The target is an Lrp/AsnC ligand binding domain-containing protein from Nioella.

Target sequence: MMQTVFVQIRCKPGTTYDVAFAIVLKEIHAELYSTSGEYDLLVKLIIPKGDDIGRYINDAFRDVDGIERTLTTLTFKAF

Starting antibody Fv, numbered sequentially along each chain: VH: QITLKESGPTLVKPTQTLTLTCTFSGFGQSFESAGPSWIRQPPGKALEWLASIEKGDEKEYNPSLKSRLTVTKDTSKNQVVLTMTNMDPVDTATYYCAREVRNILPYWGQGTLVTVSS VL: DIQMTQSPSSLSTSVGDRVTITCRASQDISKNLAWYQQKPGKAPKLLIYDATKLRSGVASRFSGSGSGTDFTFTISSLQPEDVATYFCQQTLSNPPTFGQGTKLEIK

Every structure and binding outcome here is predicted by computation, not measured.

The first step mutates S to K at position 30 of VH and, in VL, R to F at position 55 and P to I at position 96. With these in place, the binder is predicted to roughly match the starting design, which remains the template for further mutation. VL F55 rests on target L25, which the arginine only grazed, but VH K30 gives up the serine's contact with target V24, and VH G28 and Q29 lose their backbone hydrogen bonds to the target. VL position 96 makes no lasting contact either way. A hydrophobic gain may offset the losses in CDR-H1.

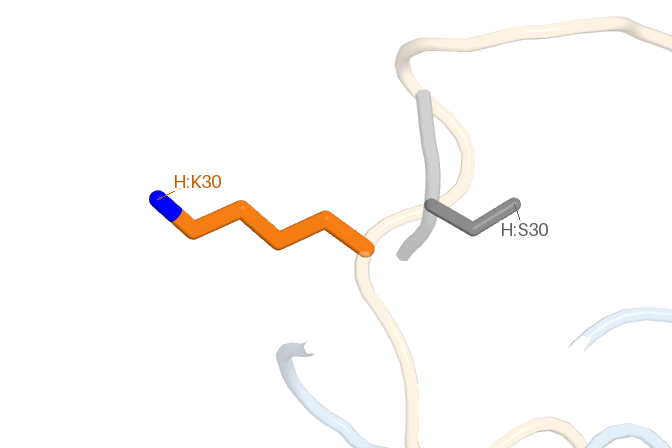
S to K at VH position 30, with the old side chain gray and the new orange; target residues, blue in other close-ups, are too distant to appear. Each close-up shows one of several predicted models, with close polar atoms joined by dashes; a bond that most other predictions lack is treated as absent in the text.

Three VH mutations, G to N at position 28, R to W at position 102 and P to E at position 106, are predicted to make the binder far looser than the template. The variant cannot be placed reliably on the target, so only the old contacts offer clues. VH P106 lay against target L25, where a carboxylate would probably be costly to bury.

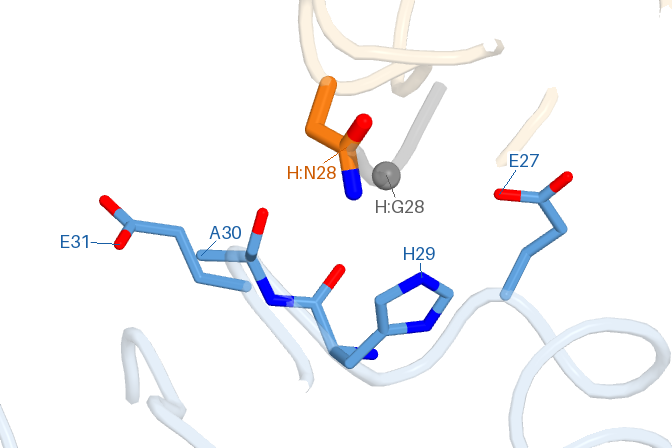
G to N at VH position 28, overlaid on the template's pose near target E27, H29, A30 and E31.

Carrying Q to L at position 29 and R to W at position 102, both in VH, the modelled complex appears less stable than the template. Its geometry is uncertain. Previously, VH Q29 hydrogen-bonded to target H29 and A30, and VH R102 lay against target F21. A rigid indole may fit there less readily than a flexible arginine, though either mutation could be responsible.

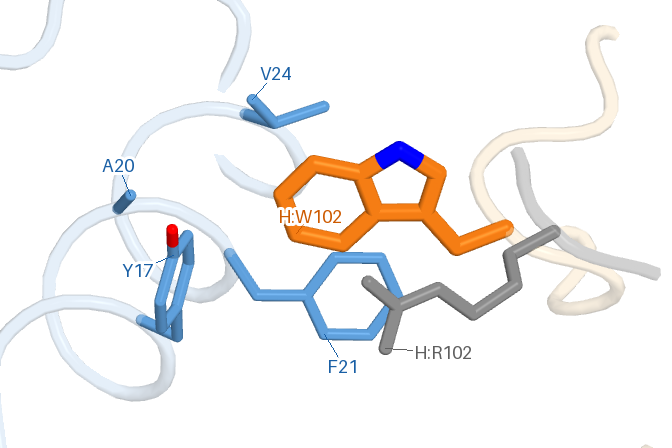
R to W at VH position 102, overlaid on the template's pose near target Y17, A20, F21 and V24.

The next variant takes G to Y at position 28 and R to D at position 99 of VH, with R to F at position 55 of VL. It is predicted to be the stronger binder and becomes the template. As in the first step, VL F55 and VH I104 settle against target L25, and VL S56 gains a hydrogen bond to target D63. Better burial of the leucine is a plausible benefit, but the VH mutations are hard to explain from their contacts. VH Y28 only brushes target Y56, and VH D99 replaces a salt bridge to target E27 with a close approach of two negative charges.

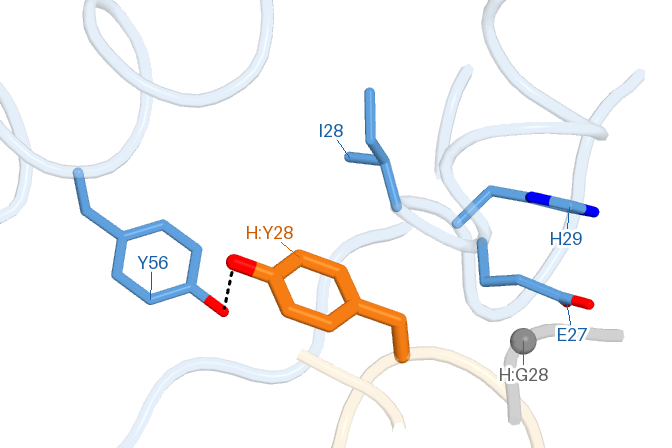
G to Y at VH position 28, overlaid in the new pose with target E27, I28, H29 and Y56.

The variant with Y to W at position 107 of VH and F to W at position 55 of VL is dropped, as it is predicted to bind far worse. No dependable arrangement of the complex emerges. VH Y107 lay along target K26 and E27 and hydrogen-bonded to the K26 backbone, while VL F55 covered target L25. Two larger rings may crowd this short stretch, and the tyrosine hydroxyl is lost.

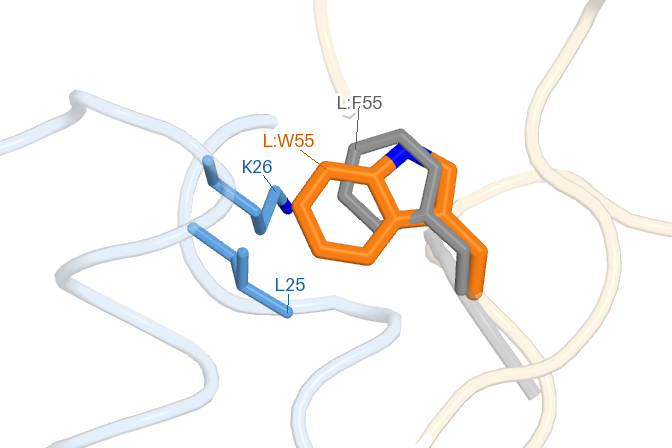
F to W at VL position 55, overlaid on the template's pose near target L25 and K26.

With Y to P at position 28, Q to R at position 29 and I to V at position 104, all in VH, the binder is predicted to outbind the template by a wide margin. All three are carried forward. VH P28 fits against target E27, I28 and H29. Where the glutamine made only glancing contact, VH R29 forms a salt bridge with target E27, hydrogen-bonds to H29 and touches A30. The smaller VH V104 keeps target L25 but leaves F21. The gain probably comes from CDR-H1, where proline restricts the backbone and arginine supplies a countercharge for the target's glutamate, although no mutation is tested alone.

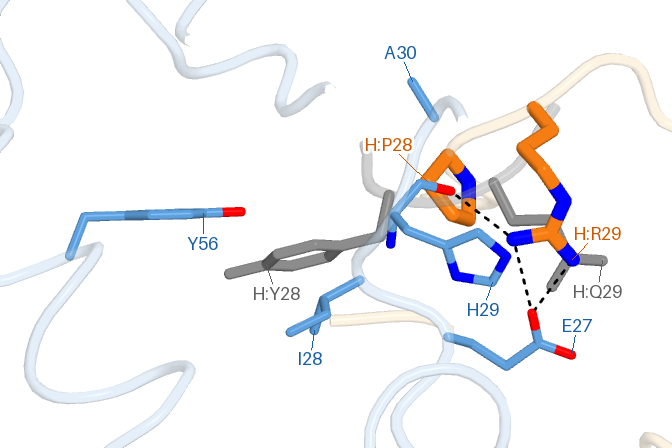
Y to P at VH position 28 and Q to R at position 29, with target E27, I28, H29, A30 and Y56.

In VH, S to K at position 30 and E to D at position 100 are expected to make the binder tighter, and this variant becomes the template. Neither position holds a consistent contact with the target before or after, so direct contacts do not explain the result. Nearby, VH F27 now meets target E27 and VH P28 reaches target A30, while VH R29 loses its hydrogen bonds to target H29. The effect may be an indirect adjustment of the loops.

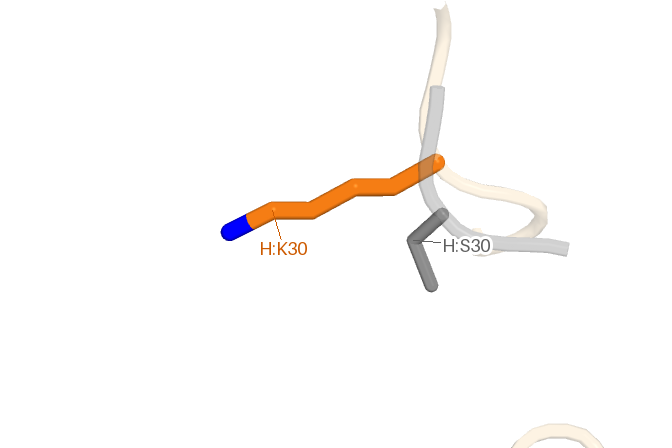
S to K at VH position 30, with no target residue near enough to draw.

Carrying P to Y at position 28 and D to R at position 99 of VH, plus T to S at position 91 of VL, the complex is computed to be far less stable than the template. VH Y28 keeps target A30 but exchanges the proline's hold on target E27, I28 and H29 for M2 and I46. VH R99 restores its salt bridge to target E27, and VL position 91 stays out of contact. Close fit to the target loop may matter more than an additional ion pair.

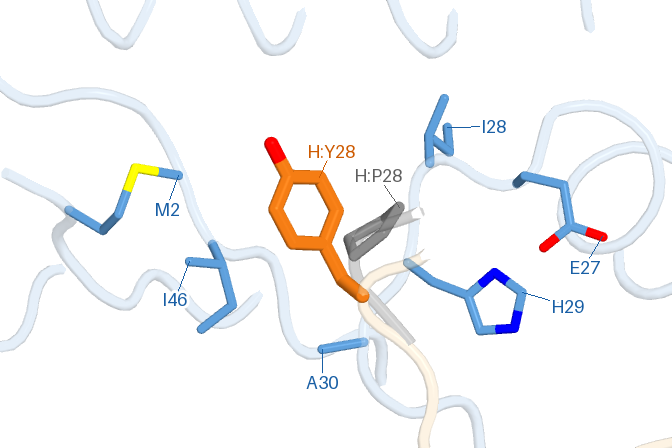
P to Y at VH position 28, with target M2, E27, I28, H29, A30 and I46.

Another variant combines F to K at position 27 and R to F at position 102 of VH with F to Y at position 55 of VL. It is predicted to be much the weaker binder. VH K27 loses the phenylalanine's contact with target E27 and, despite its charge, forms no salt bridge. VH P28 also slips off target A30. Since VH F102 still meets target F21, and VL Y55 adds a hydrogen bond to the backbone of target L25, disruption of CDR-H1 is a reasonable suspect.

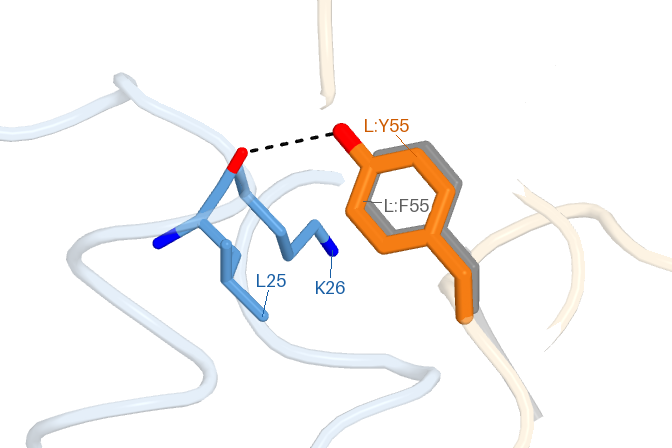
F to Y at VL position 55, with target L25 and K26.

The variant with R to M at position 29 and P to Y at position 106 of VH, and F to Y at position 55 of VL, is set aside for far worse predicted binding. Its placement is unresolved. Methionine cannot replace the salt bridge from VH R29 to target E27, and two new tyrosines may compete for room around target L25.

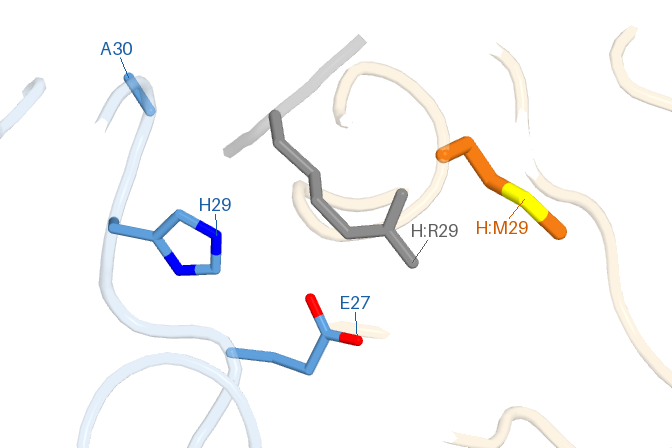
R to M at VH position 29, overlaid on the template's pose near target E27, H29 and A30.

With P to Y at position 28 and R to L at position 102 of VH, and Y to E at position 49 of VL, the binder is predicted to fall far short of the template. It shifts on the target, bringing VH L102 and VL E49 into contact with target Y17. VH Y28 retains only target E27 from the proline's partners, VH I2 and D99 leave that glutamate, and both VH V104 and VL position 49 lose target L25. The new contacts seem a poor exchange for the old.

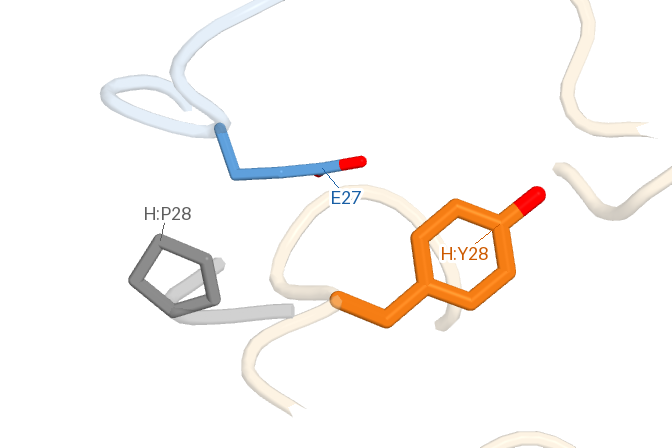
P to Y at VH position 28, overlaid in the new pose with target E27.

In VL, K to Y at position 53, F to L at position 55 and S to Y at position 56 are expected to make the binder looser than the template. The salt bridge from VL K53 to target D18 gives way to a hydrogen bond and packing from tyrosine. VL L55 reaches target L25 but not K26, and VL Y56 lacks the serine's hydrogen bond to target D63. Several modest losses along CDR-L2 may add up.

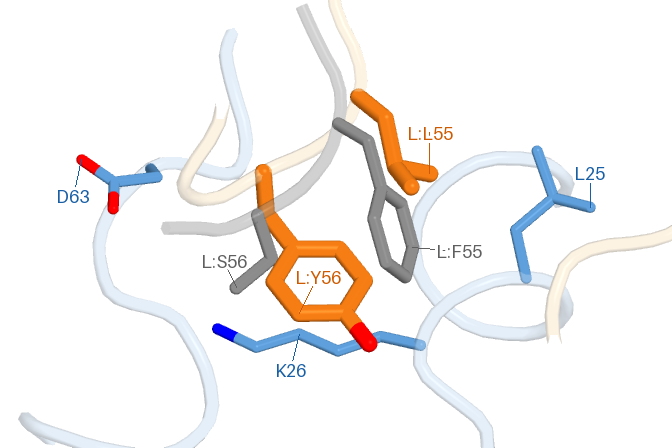
F to L at VL position 55 and S to Y at position 56, with target L25, K26 and D63.

Carrying R to Q at position 29 of VH and F to H at position 55 of VL, the modelled complex appears far less stable than the template. VH Q29 loses the salt bridge to target E27, and the unchanged VH P28 comes away from target E27, I28 and H29. This suggests that the arginine helps seat its neighbour. Meanwhile, the smaller, more polar VL H55 only skims target L25, so two parts of the interface are affected at once.

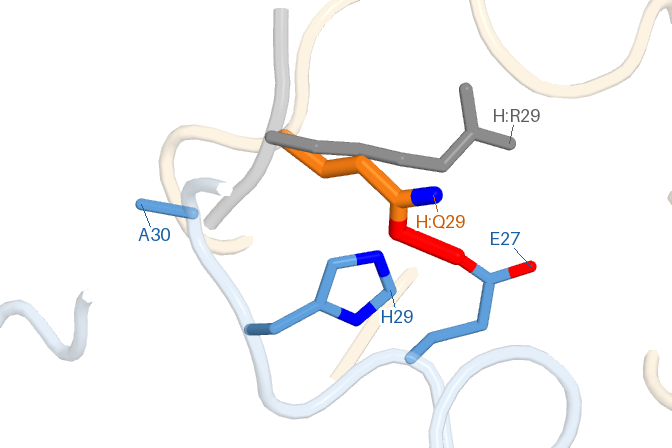
R to Q at VH position 29, with target E27, H29 and A30.

The next step introduces V to I at position 104 of VH and, in VL, Y to F at position 49 and F to S at position 55. The variant is predicted to be a far weaker binder than the template. VH I104 regains target F21, and VL F49 preserves the tyrosine's contacts with target F21 and L25. The visible loss is at VL S55, which no longer holds target L25 or K26, making removal of that ring the likeliest cause.

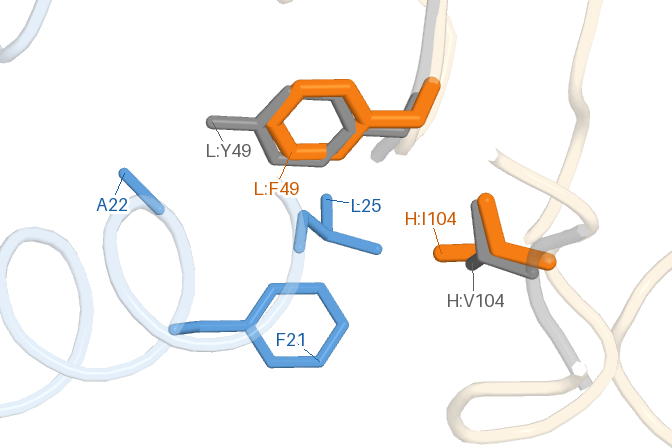
Y to F at VL position 49 and V to I at VH position 104, with target F21, A22 and L25.

The variant with D to N at position 99 and Y to D at position 107 of VH, and Y to G at position 49 of VL, is discarded, its computed binding being far worse. The new contacts cannot be assigned with confidence. Glycine removes the ring that covered target F21 and L25, while VH D107 puts an acid where tyrosine lay against target E27. Either could be costly.

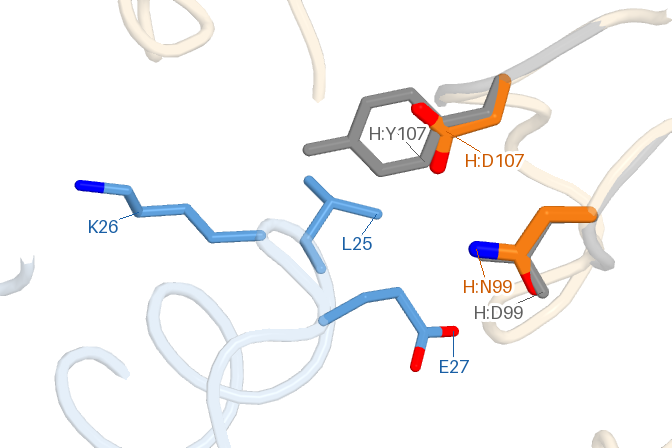
D to N at VH position 99 and Y to D at position 107, overlaid on the template's pose near target L25, K26 and E27.

With A to L at position 34, D to R at position 99 and R to K at position 102, all in VH, the binder is predicted to underperform the template. VH L34 just reaches target E27, VH R99 forms a salt bridge with it, and VH K102 stays on target F21. However, VH P28 loses target A30 and VL F55 loses target K26. A locally attractive charge pair may come with small displacements elsewhere that outweigh it.

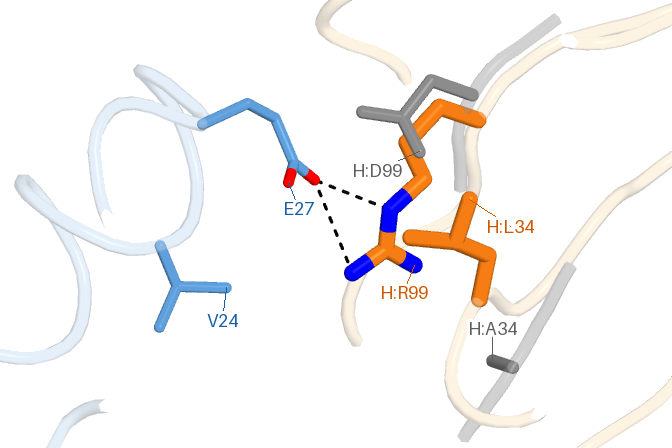
A to L at VH position 34 and D to R at position 99, with target V24 and E27.

Mutating V to W at position 101 and R to M at position 102 of VH, with S to R at position 56 of VL, is predicted to make the binder far looser than the template. No trustworthy binding geometry results. VH V101 nestled among target F21, V24 and L25, where tryptophan may be too large. An arginine at VL position 56 could in principle pair with target D63, but might also be repelled by target K26.

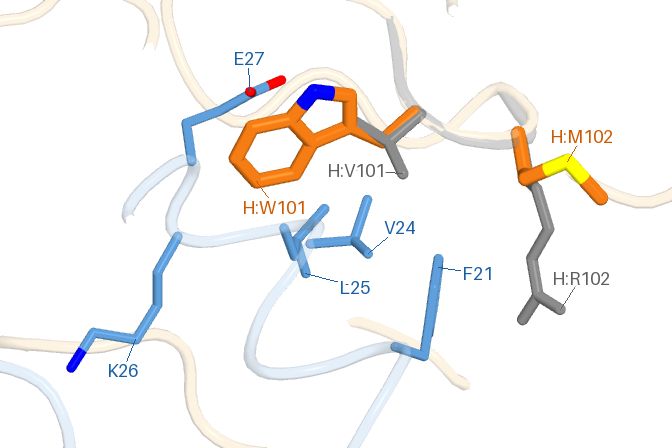
V to W at VH position 101 and R to M at position 102, overlaid on the template's pose near target F21, V24, L25, K26 and E27.

Carrying D to Y at position 99, V to A at position 101 and P to L at position 106, all in VH, the complex is computed to be far less stable than the template. Its structure is again uncertain. Alanine probably covers less of target F21, V24 and L25 than valine did, while the other mutations add bulk beside target E27 and L25 and may reshape CDR-H3.

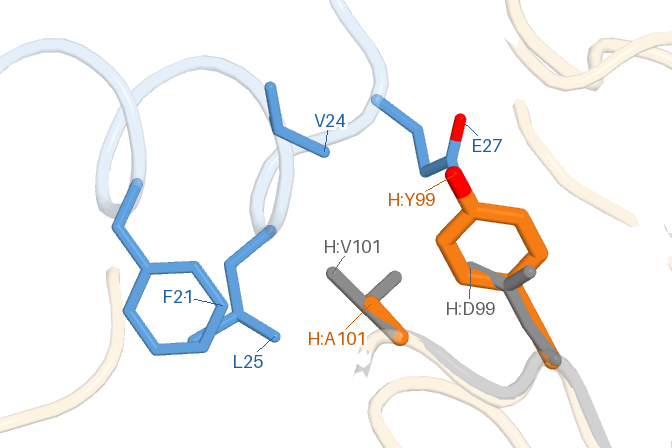
D to Y at VH position 99 and V to A at position 101, overlaid on the template's pose near target F21, V24, L25 and E27.

The best design is the template established in the seventh step, which has a confidently modelled interface and is predicted to bind far better than the start. Its new residues are VH P28, R29, K30, D99, D100 and V104, and VL F55.

Final sequence: VH: QITLKESGPTLVKPTQTLTLTCTFSGFPRKFESAGPSWIRQPPGKALEWLASIEKGDEKEYNPSLKSRLTVTKDTSKNQVVLTMTNMDPVDTATYYCADDVRNVLPYWGQGTLVTVSS VL: DIQMTQSPSSLSTSVGDRVTITCRASQDISKNLAWYQQKPGKAPKLLIYDATKLFSGVASRFSGSGSGTDFTFTISSLQPEDVATYFCQQTLSNPPTFGQGTKLEIK

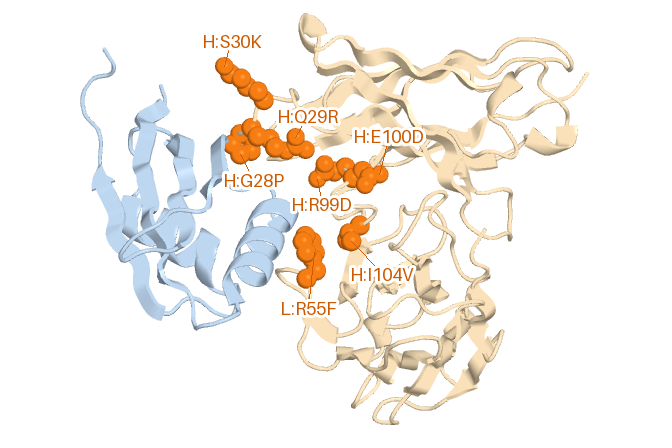
The final complex, with the target pale blue, the binder pale orange and side chains that differ from the start as orange spheres.

The predictions favor a binder that holds two adjoining surfaces. The hydrophobic helix face at target F21, V24 and L25 suits compact nonpolar residues at VH positions 101, 104 and 106, flanked by VH R102 and the aromatic rings of VL Y49 and F55. The stretch from target E27 to A30 suits a ring at VH position 27, a close-fitting proline at 28 and an arginine at 29 to pair with the glutamate. Around these, VH Y107 hydrogen-bonds to the backbone of target K26, VL K53 pairs with target D18, and the small VL S56 and G57 hydrogen-bond to target D63. VH K30, D99 and D100 belong to the favored combination, although their contacts do not show why.

Because the mutations come in groups, preferences at single positions remain inferences. The predictions disfavor combinations that crowd target L25 with bulkier side chains, strip away its aromatic cover or put acids against it. They also disfavor giving up VH P28 or R29 once the two are paired, even when a new salt bridge or hydrogen bond forms elsewhere.